Mutating a minibinder against a DUF177 domain-containing protein

The target was a DUF177 domain-containing protein, with the sequence: MRIAFRKVYSGPKEIHCELDVDSSYIDEHEKAFLSGNIERVSPKLVKFQGKLYAKLELICVKSGEPFYKVIEQDLTLYFSDGIWNIQSQTLAIESLDVIEFFDGFIDFDFVLKSEIESIRLDYNVKE

The starting binder had the sequence: SLAREIRREKLIIYLAKAKKKLMYLKMQLAESRDGEVSEKRRDRIREIEAFIVSFTEQIEALN

Predicted starting complex, target first:
């Protein structure tokens, strides 16, 4: 799912993005989706506020064995239409939360894949 | 001191954010087909890598 930056307005708009098994990022026993709202917060900046749901097969870092986990977390992200630079002499820490796109579109499939990759690379331990 | 520990904890958070942003940029670069866009992303990657080095050094200096 891709949304053009120029079509995002100041009022919240509901969005839902679910990964397809065909994406090769999840298998038939896994599931992941983003659900929430987007709204424009400045000429170049769009905010997403919502939830990430994932059921993933993860690898326990202690045992090396696979296990399934359900992840539900609040997610706030900012998207920039082009490079997001605040000041040349200082980096505002908020810019580290900004995902830059250069083709005029927000790619929510890419965002969801990236959030799943972050989870897979994290410190996972079977309870 | 408390002030030193608060600063250290903030730097740890910034480091984690920078590493996540680097992951995003590298994934975007791998999918990019436009040479000008790819160059902008490589420039951004270099900037974020420099921040990671800087944050790491600052954390170590607060030990």
């Amino acid at each position: 799912m891709r949304i053009a930056f120029r079509k995002v307005y100041s009022g919240p708009k509901e969005i839902h993005c679910e990964l397809d098994v065909d994406s090769s990022y999840i298998d038939e026993h896994e599931k992941a989706f983003l659900s929430g709202n987007i709204e424009r917060v400045s000429p170049k900046l769009v905010k997403f506020q919502g939830k990430l749901y994932a059921k993933l097969e993860l690898i326990c870092v202690k045992s090396g064995e696979p296990f399934y986990k359900v992840i539900e977390q609040d997610l706030t992200l900012y998207f920039s239409d082009g490079i997001w630079n605040i000041q040349s002499q200082t980096l505002a820490i908020e810019s580290l939360d900004v995902i830059e796109f250069f083709d005029g579109f927000i790619d929510f499939d890419f965002v969801l894949k990236s959030e799943i990759e972050s989870i897979r690379l994290d410190y996972n331990v079977k309870e | 001191s408390l002030a030193r520990e608060i600063r250290r904890e903030k730097l740890i958070i910034y480091l984690a954010k920078a590493k996540k942003k680097l992951m995003y940029l590298k994934m975007q670069l791998a999918e990019s087909r436009d040479g000008e866009v790819s160059e902008k992303r490589r420039d951004r990657i270099r900037e974020i890598e420099a921040f990671i080095v800087s944050f790491t050094e600052q954390i170590e200096a607060l030990n």

Every structure and binding outcome described here was predicted by computation, not measured.

The first mutant combined Y24H, L25E, E31F and K40R. Binder Tyr24 had rested against target Ile99, Phe110 and Ser114 and hydrogen-bonded to Glu115, while binder Leu25, Glu31 and Lys40 had lain by target Glu100, Phe110 and Phe102, respectively. Set against the starting design, the mutant was predicted to bind far worse. No reliable bound arrangement emerged, so contacts could not explain the loss, and the starting design remained the running best.

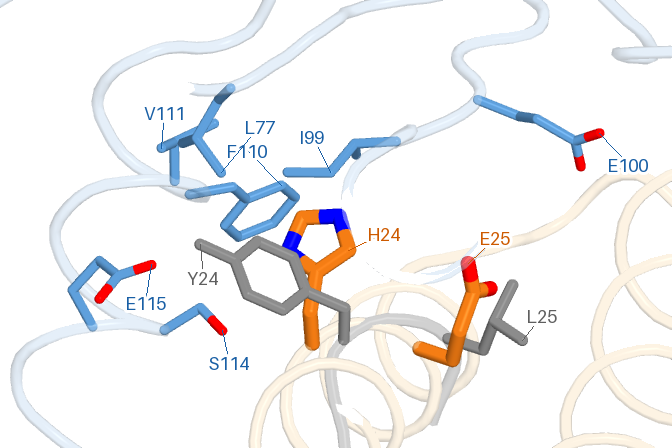
Y24H and L25E are shown near target Ile99, Glu100, Phe110 and Glu115, with old side chains gray, new ones orange and target residues blue. Dashes in these pictures mark polar contacts in a single prediction; the description keeps to bonds found in a majority of the models.

K20A shortened a lysine on the binder's first helix that had formed a salt bridge with target Glu115. The predicted effect on affinity was strongly detrimental. The mutant could not be placed on the target with confidence. Since alanine has neither charge nor reach, the missing ion pair was the likely cause.

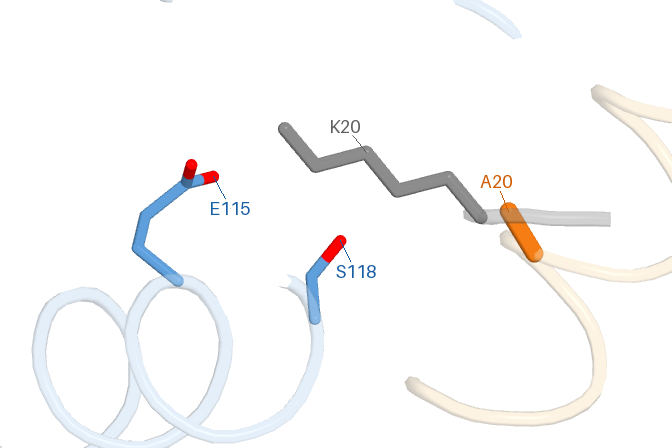
K20A is shown with target Glu115 and Ser118.

Y24R changed only the binder tyrosine that had touched target Ile99, Phe110, Ser114 and Glu115. The mutation was predicted to be affinity-enhancing, and this mutant became the running best. Binder Arg24 stayed against target Ile99 and Ser114 and hydrogen-bonded to the backbone of Leu96. Arginine probably suited the site because its long stem could still pack while its positive tip complemented the acidic surroundings.

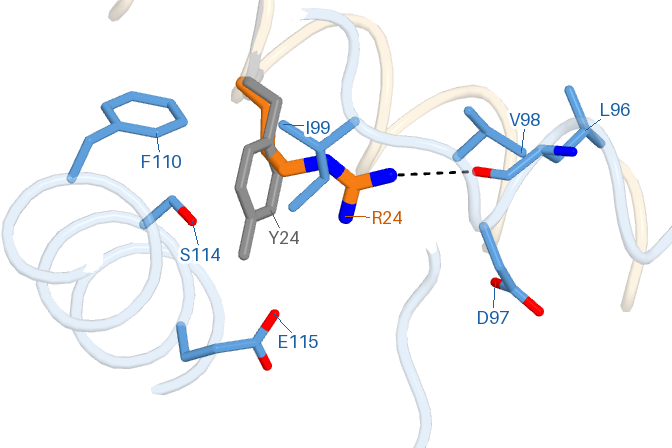
Y24R is shown with target Leu96, Ile99, Ser114 and Glu115.

The next mutant carried S1N, Y14Q and K26Y. Of the replaced residues, only Tyr14 had a steady partner, target Ile93. No net effect on computed binding followed, and the mutations were dropped. Binder Gln14 hydrogen-bonded to target Glu94, perhaps an even trade for the lost packing, while the other new residues made no lasting contact.

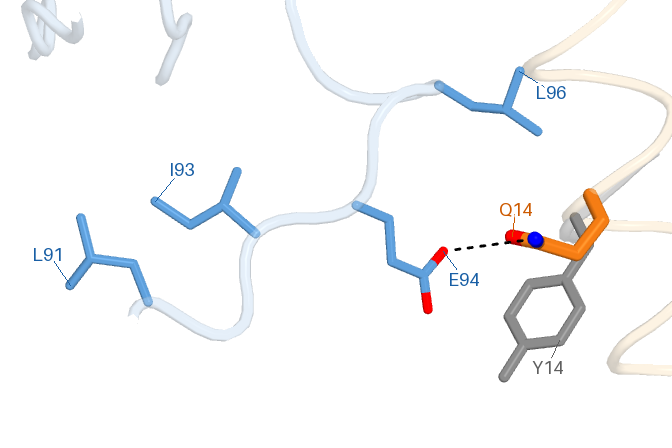
Y14Q is shown with target Ile93, Glu94 and Leu96.

A3Y enlarged a residue early in the binder's first helix that had no stable contact with the target. In predicted binding, the mutant was indistinguishable from the running best, and it was not kept. The tyrosine found no partner either, presumably because it lay outside the interface.

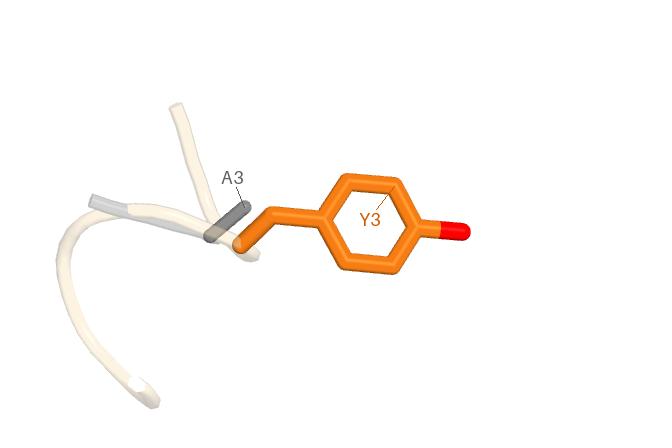
A3Y is shown with no target residue near enough to draw.

Y14Q was then combined with R41M and R42I in the second helix. Binder Tyr14 had touched target Ile93, binder Arg41 had met target Phe102 and hydrogen-bonded to the Glu100 backbone, and binder Arg42 had no steady partner. The expected effect on affinity was beneficial, and all three mutations were carried forward. Binder Gln14 lay against target Leu96, and binder Met41 and Leu25 against target Phe102. Binder Lys21 gained a hydrogen bond to the target's Ser95 backbone and a salt bridge with Glu100. A more hydrophobic setting for the phenylalanine may have helped, though no mutation was isolated.

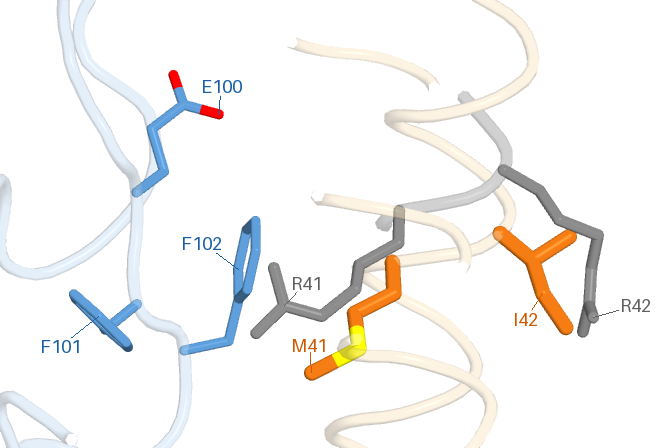
R41M and R42I are shown with target Glu100, Phe101 and Phe102.

Another mutant carried Q14Y, K21L and R24Y. Binder Gln14 and Lys21 had touched target Leu96, the lysine also bonding to the Ser95 and Val98 backbones and pairing with Glu100. Binder Arg24 had by now paired with target Glu115. The mutant was predicted to be strongly affinity-lowering. Binder Tyr24 recovered its original contacts, but Tyr14 and Leu21 only grazed the target. A leucine side chain cannot make lysine's polar bonds, a loss that probably compounded the reversal of Y24R.

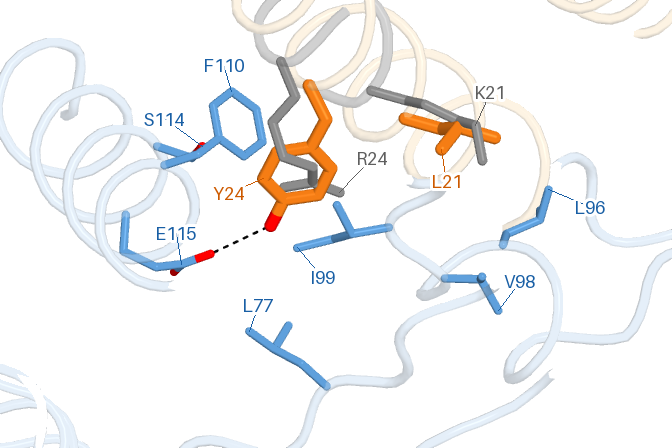
R24Y and K21L are shown with target Leu96, Val98, Phe110 and Glu115.

K21Y altered only the binder lysine that had engaged target Ser95, Leu96, Val98 and Glu100. A severe impairment of modelled binding followed. The tyrosine touched target Leu96 and hydrogen-bonded to Glu100, but the backbone bonds and salt bridge were gone. New contacts with target Leu91 and Ile93 elsewhere did not compensate, suggesting that the lysine's charged tip was an anchor.

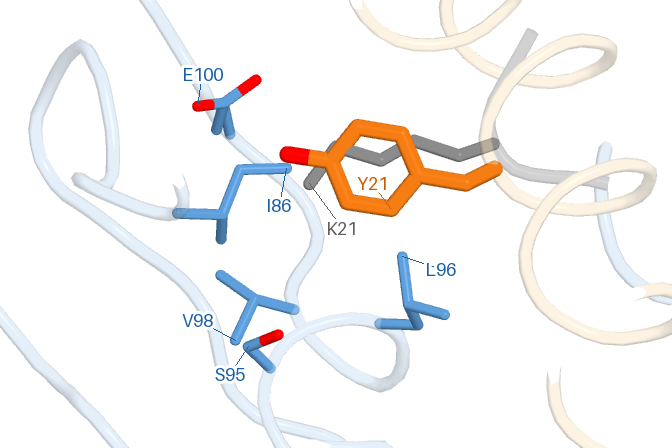
K21Y is shown with target Ser95, Leu96, Val98 and Glu100.

K17L, A18I and M41L came next. Binder Lys17 had formed salt bridges with target Glu94 and Asp97, while binder Ala18 and Met41 had touched target Leu96 and Phe102, respectively. Predicted binding was about equal to that of the running best, which was retained. Binder Leu17 lay against target Ile93 and Asp97, and at the other sites the isoleucine made only light contact and the leucine kept its predecessor's partner. New salt bridges from binder Arg24 and Glu31 to target Asp97 and Lys113 may have offset those lost.

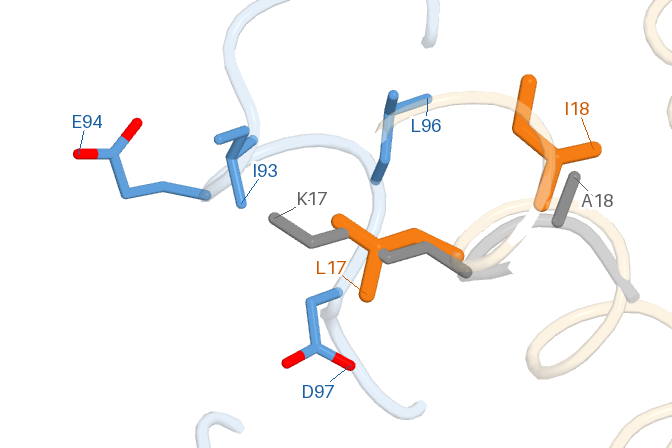
K17L and A18I are shown with target Ile93, Glu94, Leu96 and Asp97.

K17R, M23I, R24M and Q28A all fell in the first helix. Binder Lys17 and Arg24 had paired with target carboxylates, binder Met23 had covered target Glu117 and Ser118, and binder Gln28 had hydrogen-bonded to the target's Glu100 backbone. The computed effect on affinity was highly detrimental. Binder Arg17 preserved its salt bridges, but Ile23 scarcely reached the target, and Met24 and Ala28 kept their packing without the polar bonds. Packing alone was apparently not enough here, though the causes could not be separated.

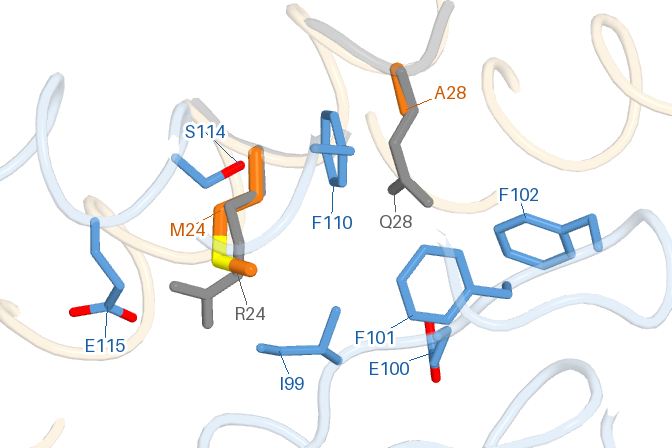
R24M and Q28A are shown with target Ile99, Glu100, Phe110 and Glu115.

K21R, M27F and E31W were introduced together. Binder Lys21 had held the target backbone, binder Met27 had spanned target Phe110, Lys113, Ser114 and Glu117, and binder Glu31 had sat near the like-charged target Asp107. The prediction classed the mutant as sharply affinity-lowering. Binder Arg21 still paired with target Glu100 but made no backbone bonds, and both new aromatic residues touched target Lys113. Charge alone may not have sufficed at position 21, although the added bulk could also have been responsible.

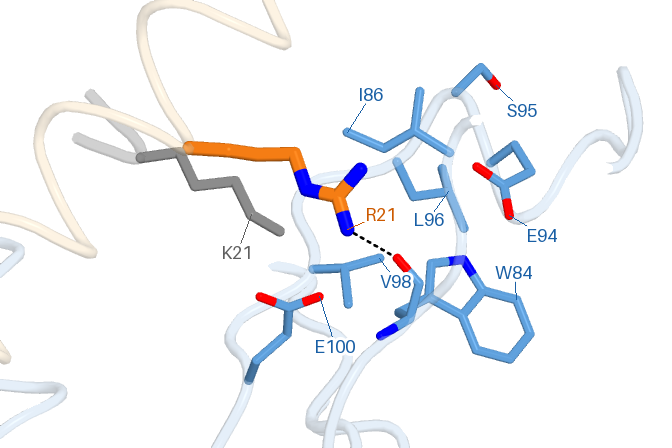
K21R is shown with target Ser95, Leu96, Val98 and Glu100.

The binder was next changed by Q14R, R24W, M27V and E31R. Its Gln14 had touched target Leu96, its Arg24 and Met27 had shared target Phe110 and Ser114, and its Glu31 had neighbored target Asp107. Predicted binding was greatly impaired. Binder Trp24 reached target Phe101 and the Glu100 backbone but left Ser114 and Glu115, while binder Val27 had no steady contact and Met23 lost its packing. The grip on this target helix had probably loosened.

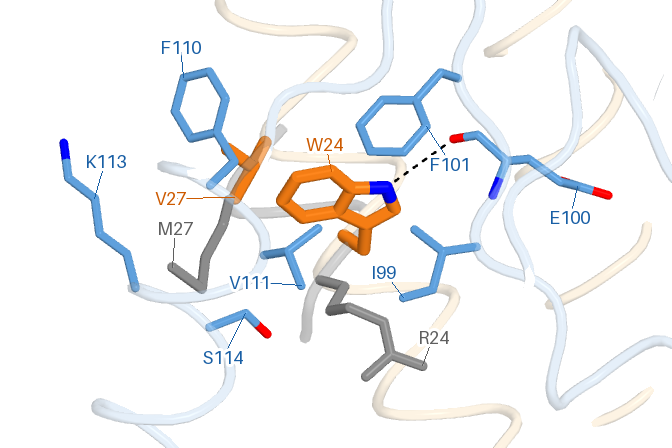
R24W and M27V are shown with target Ile99, Phe101, Phe110 and Ser114.

Another mutant combined E9R, V37I, M41I and F51M. Binder Glu9 had no regular partner, binder Val37 and Met41 had rested on target Phe102, and binder Phe51 had only brushed target Leu96. Against the running best, its predicted binding was superior, and it took that place. Both isoleucines lay on target Phe102, binder Met51 settled against target Leu96, and binder Arg44 regained a hydrogen bond to the target's Trp84 backbone. Binder Arg9 remained unpartnered. A closer hydrophobic fit was a plausible reason, but the gain belonged to the set as a whole.

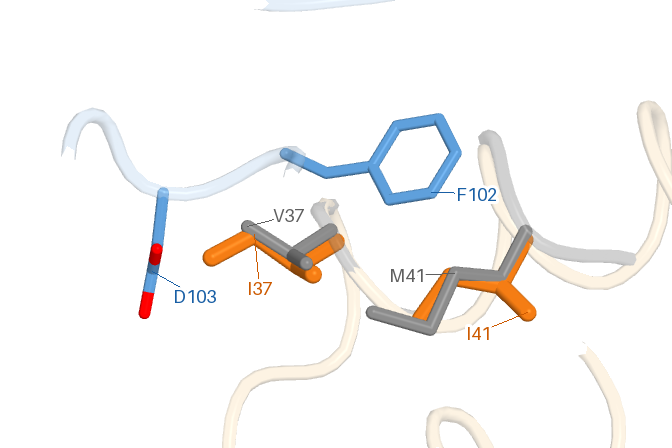
V37I and M41I are shown with target Phe102 and Asp103.

K21L, R24Y and I37N followed. Binder Lys21 had bonded to target Ser95, Val98 and Glu100, binder Arg24 had lain on target Ile99, Phe110 and Ser114, and binder Ile37 on target Phe102 and Asp103. The expected effect on affinity was heavily detrimental. The tyrosine hydrogen-bonded to target Glu115 and the asparagine to the Phe102 backbone, but the leucine merely touched target Leu96. As in the earlier mutant with K21L and R24Y, removing positive charge from an acidic surface was a likely cost.

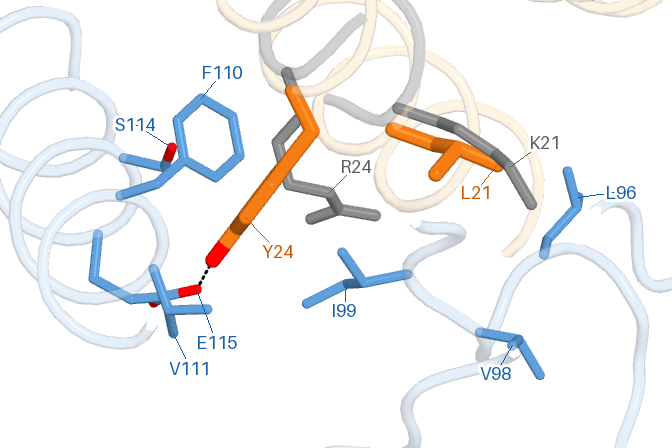
R24Y and K21L are shown with target Leu96, Ile99, Phe110 and Glu115.

K21L was also combined with E31Q and I41P, replacing binder residues that had lain by target Glu100, Asp107 and Phe102, respectively. This mutant was computed to lower affinity greatly. Binder Leu21 again kept only target Leu96, while binder Gln31 met target Phe110 and binder Pro41 stayed on target Phe102. The lysine's missing bonds probably mattered, and proline may also have strained the second helix.

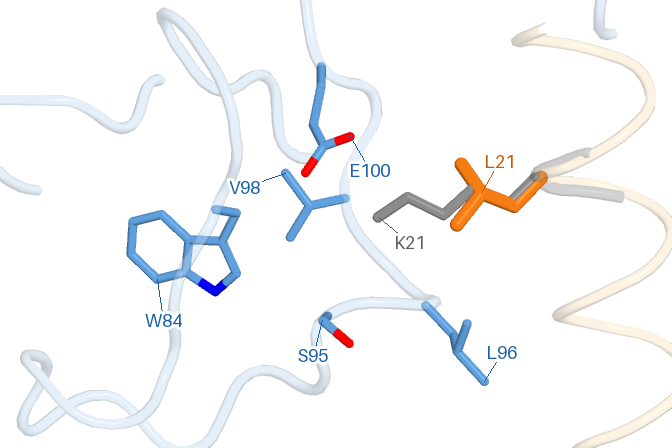
K21L is shown with target Ser95, Leu96, Val98 and Glu100.

K21V, M23Y and I48L replaced the same lysine, the binder methionine on target Glu117 and Ser118, and a binder isoleucine that had skimmed target Leu96. A large loss of predicted binding followed. Binder Tyr23 hydrogen-bonded to target Glu117 and reached Leu121, binder Leu48 remained marginal, and binder Val21 touched only target Leu96. The tyrosine's new contacts apparently could not make up for the lysine's polar bonds.

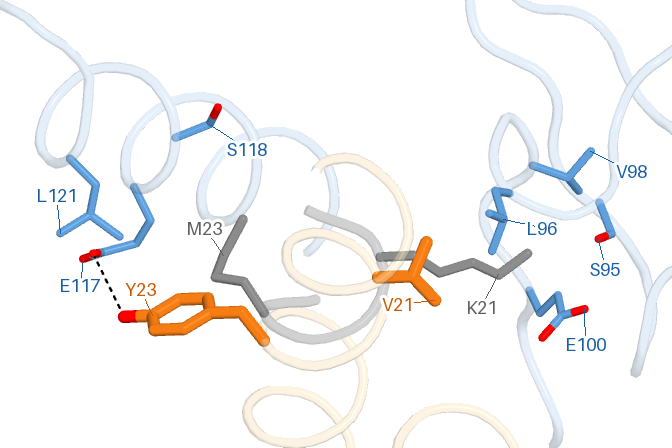
M23Y and K21V are shown with target Leu96, Glu100, Glu117 and Leu121.

The next mutant carried K21R, R24H, K40P and M51A. Binder Lys21 and Arg24 had engaged the target from Ser95 to Glu100, binder Lys40 had lightly touched target Phe102, and binder Met51 had met target Leu96. Its modelled binding was far inferior to that of the running best. The arginine kept bonds to target Val98 and Glu100 but not Ser95, the histidine lost target Phe110, and the alanine lay by target Leu91. Thinner contacts and a proline within a helix could each have contributed.

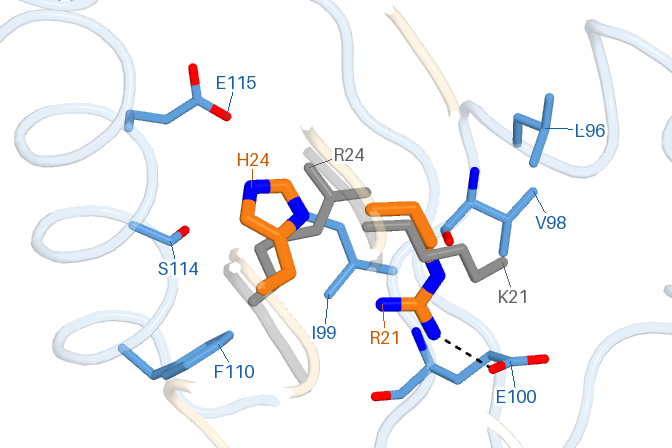
K21R and R24H are shown with target Val98, Ile99, Glu100 and Phe110.

Q28V, I37L and R44K were tested together. Binder Gln28 had bonded to the target's Glu100 backbone, binder Ile37 had touched target Phe102 and Asp103, and binder Arg44 had linked target Ile83, Trp84, Asn85 and Glu100. The predicted effect on affinity was severely detrimental. The valine packed without a hydrogen bond, the leucine lost target Asp103, and the lysine kept only the bond to target Trp84. Lysine probably could not serve several partners as arginine's broad tip had, though its share of the loss was unknown.

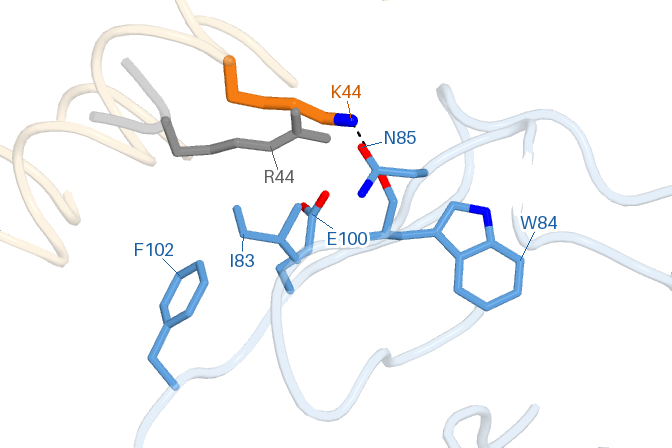
R44K is shown with target Ile83, Trp84, Asn85 and Glu100.

A18V, M27F and I41V changed binder residues that had rested on target Leu96, the target helix from Phe110 to Glu117, and target Phe102, respectively. The mutant was predicted to be strongly affinity-lowering and was not kept. The new side chains retained nearly the same partners, so their contacts explained little. Binder Arg44 lost its bond to target Trp84 and binder Phe55 left target Leu96, hinting that the altered shapes had shifted the fit.

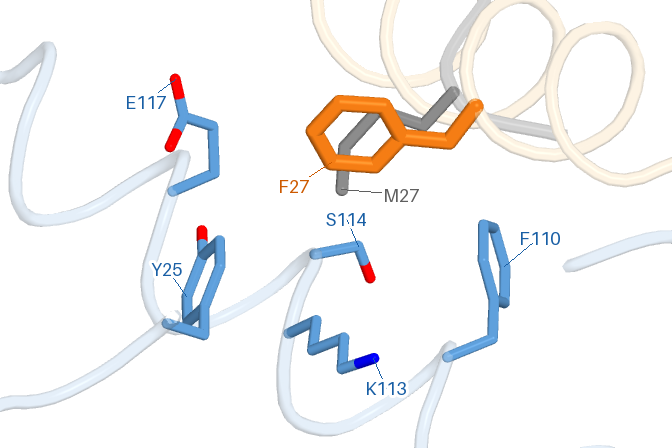
M27F is shown with target Tyr25, Phe110, Lys113, Ser114 and Glu117.

The best design overall carried E9R, Y14Q, Y24R, V37I, R41I, R42I and F51M, and was predicted to bind far better than the starting design. Its sequence was: SLAREIRRRKLIIQLAKAKKKLMRLKMQLAESRDGEISEKIIDRIREIEAMIVSFTEQIEALN

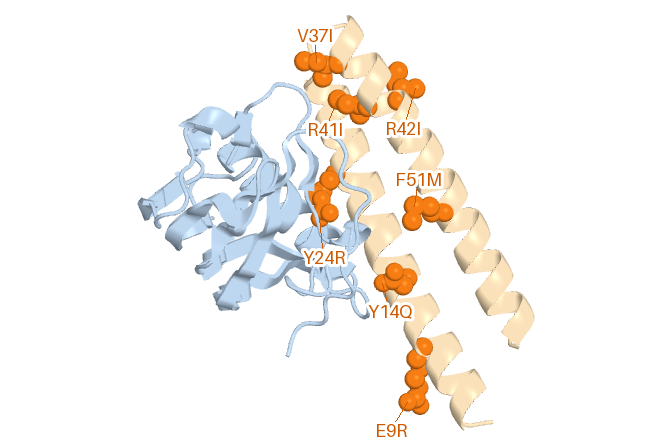
The whole final complex is shown with the target pale blue, the binder pale orange and the side chains that differ from the start as orange spheres.

The predictions favored a binder that met this acidic target with positive side chains and hydrogen bonds to its backbone. Single mutations gave the firmest evidence: lysine at binder position 20 for target Glu115, lysine at 21 for target Glu100 and the Ser95 and Val98 backbones, and arginine in preference to tyrosine at 24. Combined mutations suggested keeping binder Gln28 and Arg44 for their polar bonds. Around these, the favored design placed moderately sized hydrophobic residues, with isoleucines at binder positions 37 and 41 on target Phe102, methionines at 23 and 27 along the target helix bearing Glu117, and alanine at 18 and methionine at 51 against target Leu96.

The predictions argued most consistently against replacing binder Lys21, since every mutant that did so fared far worse, even with arginine. Phenylalanine at binder position 27 and proline in the second helix also appeared only in disfavored mutants, although always alongside other changes. What the predictions favored was close hydrophobic packing that left the charged anchors in place.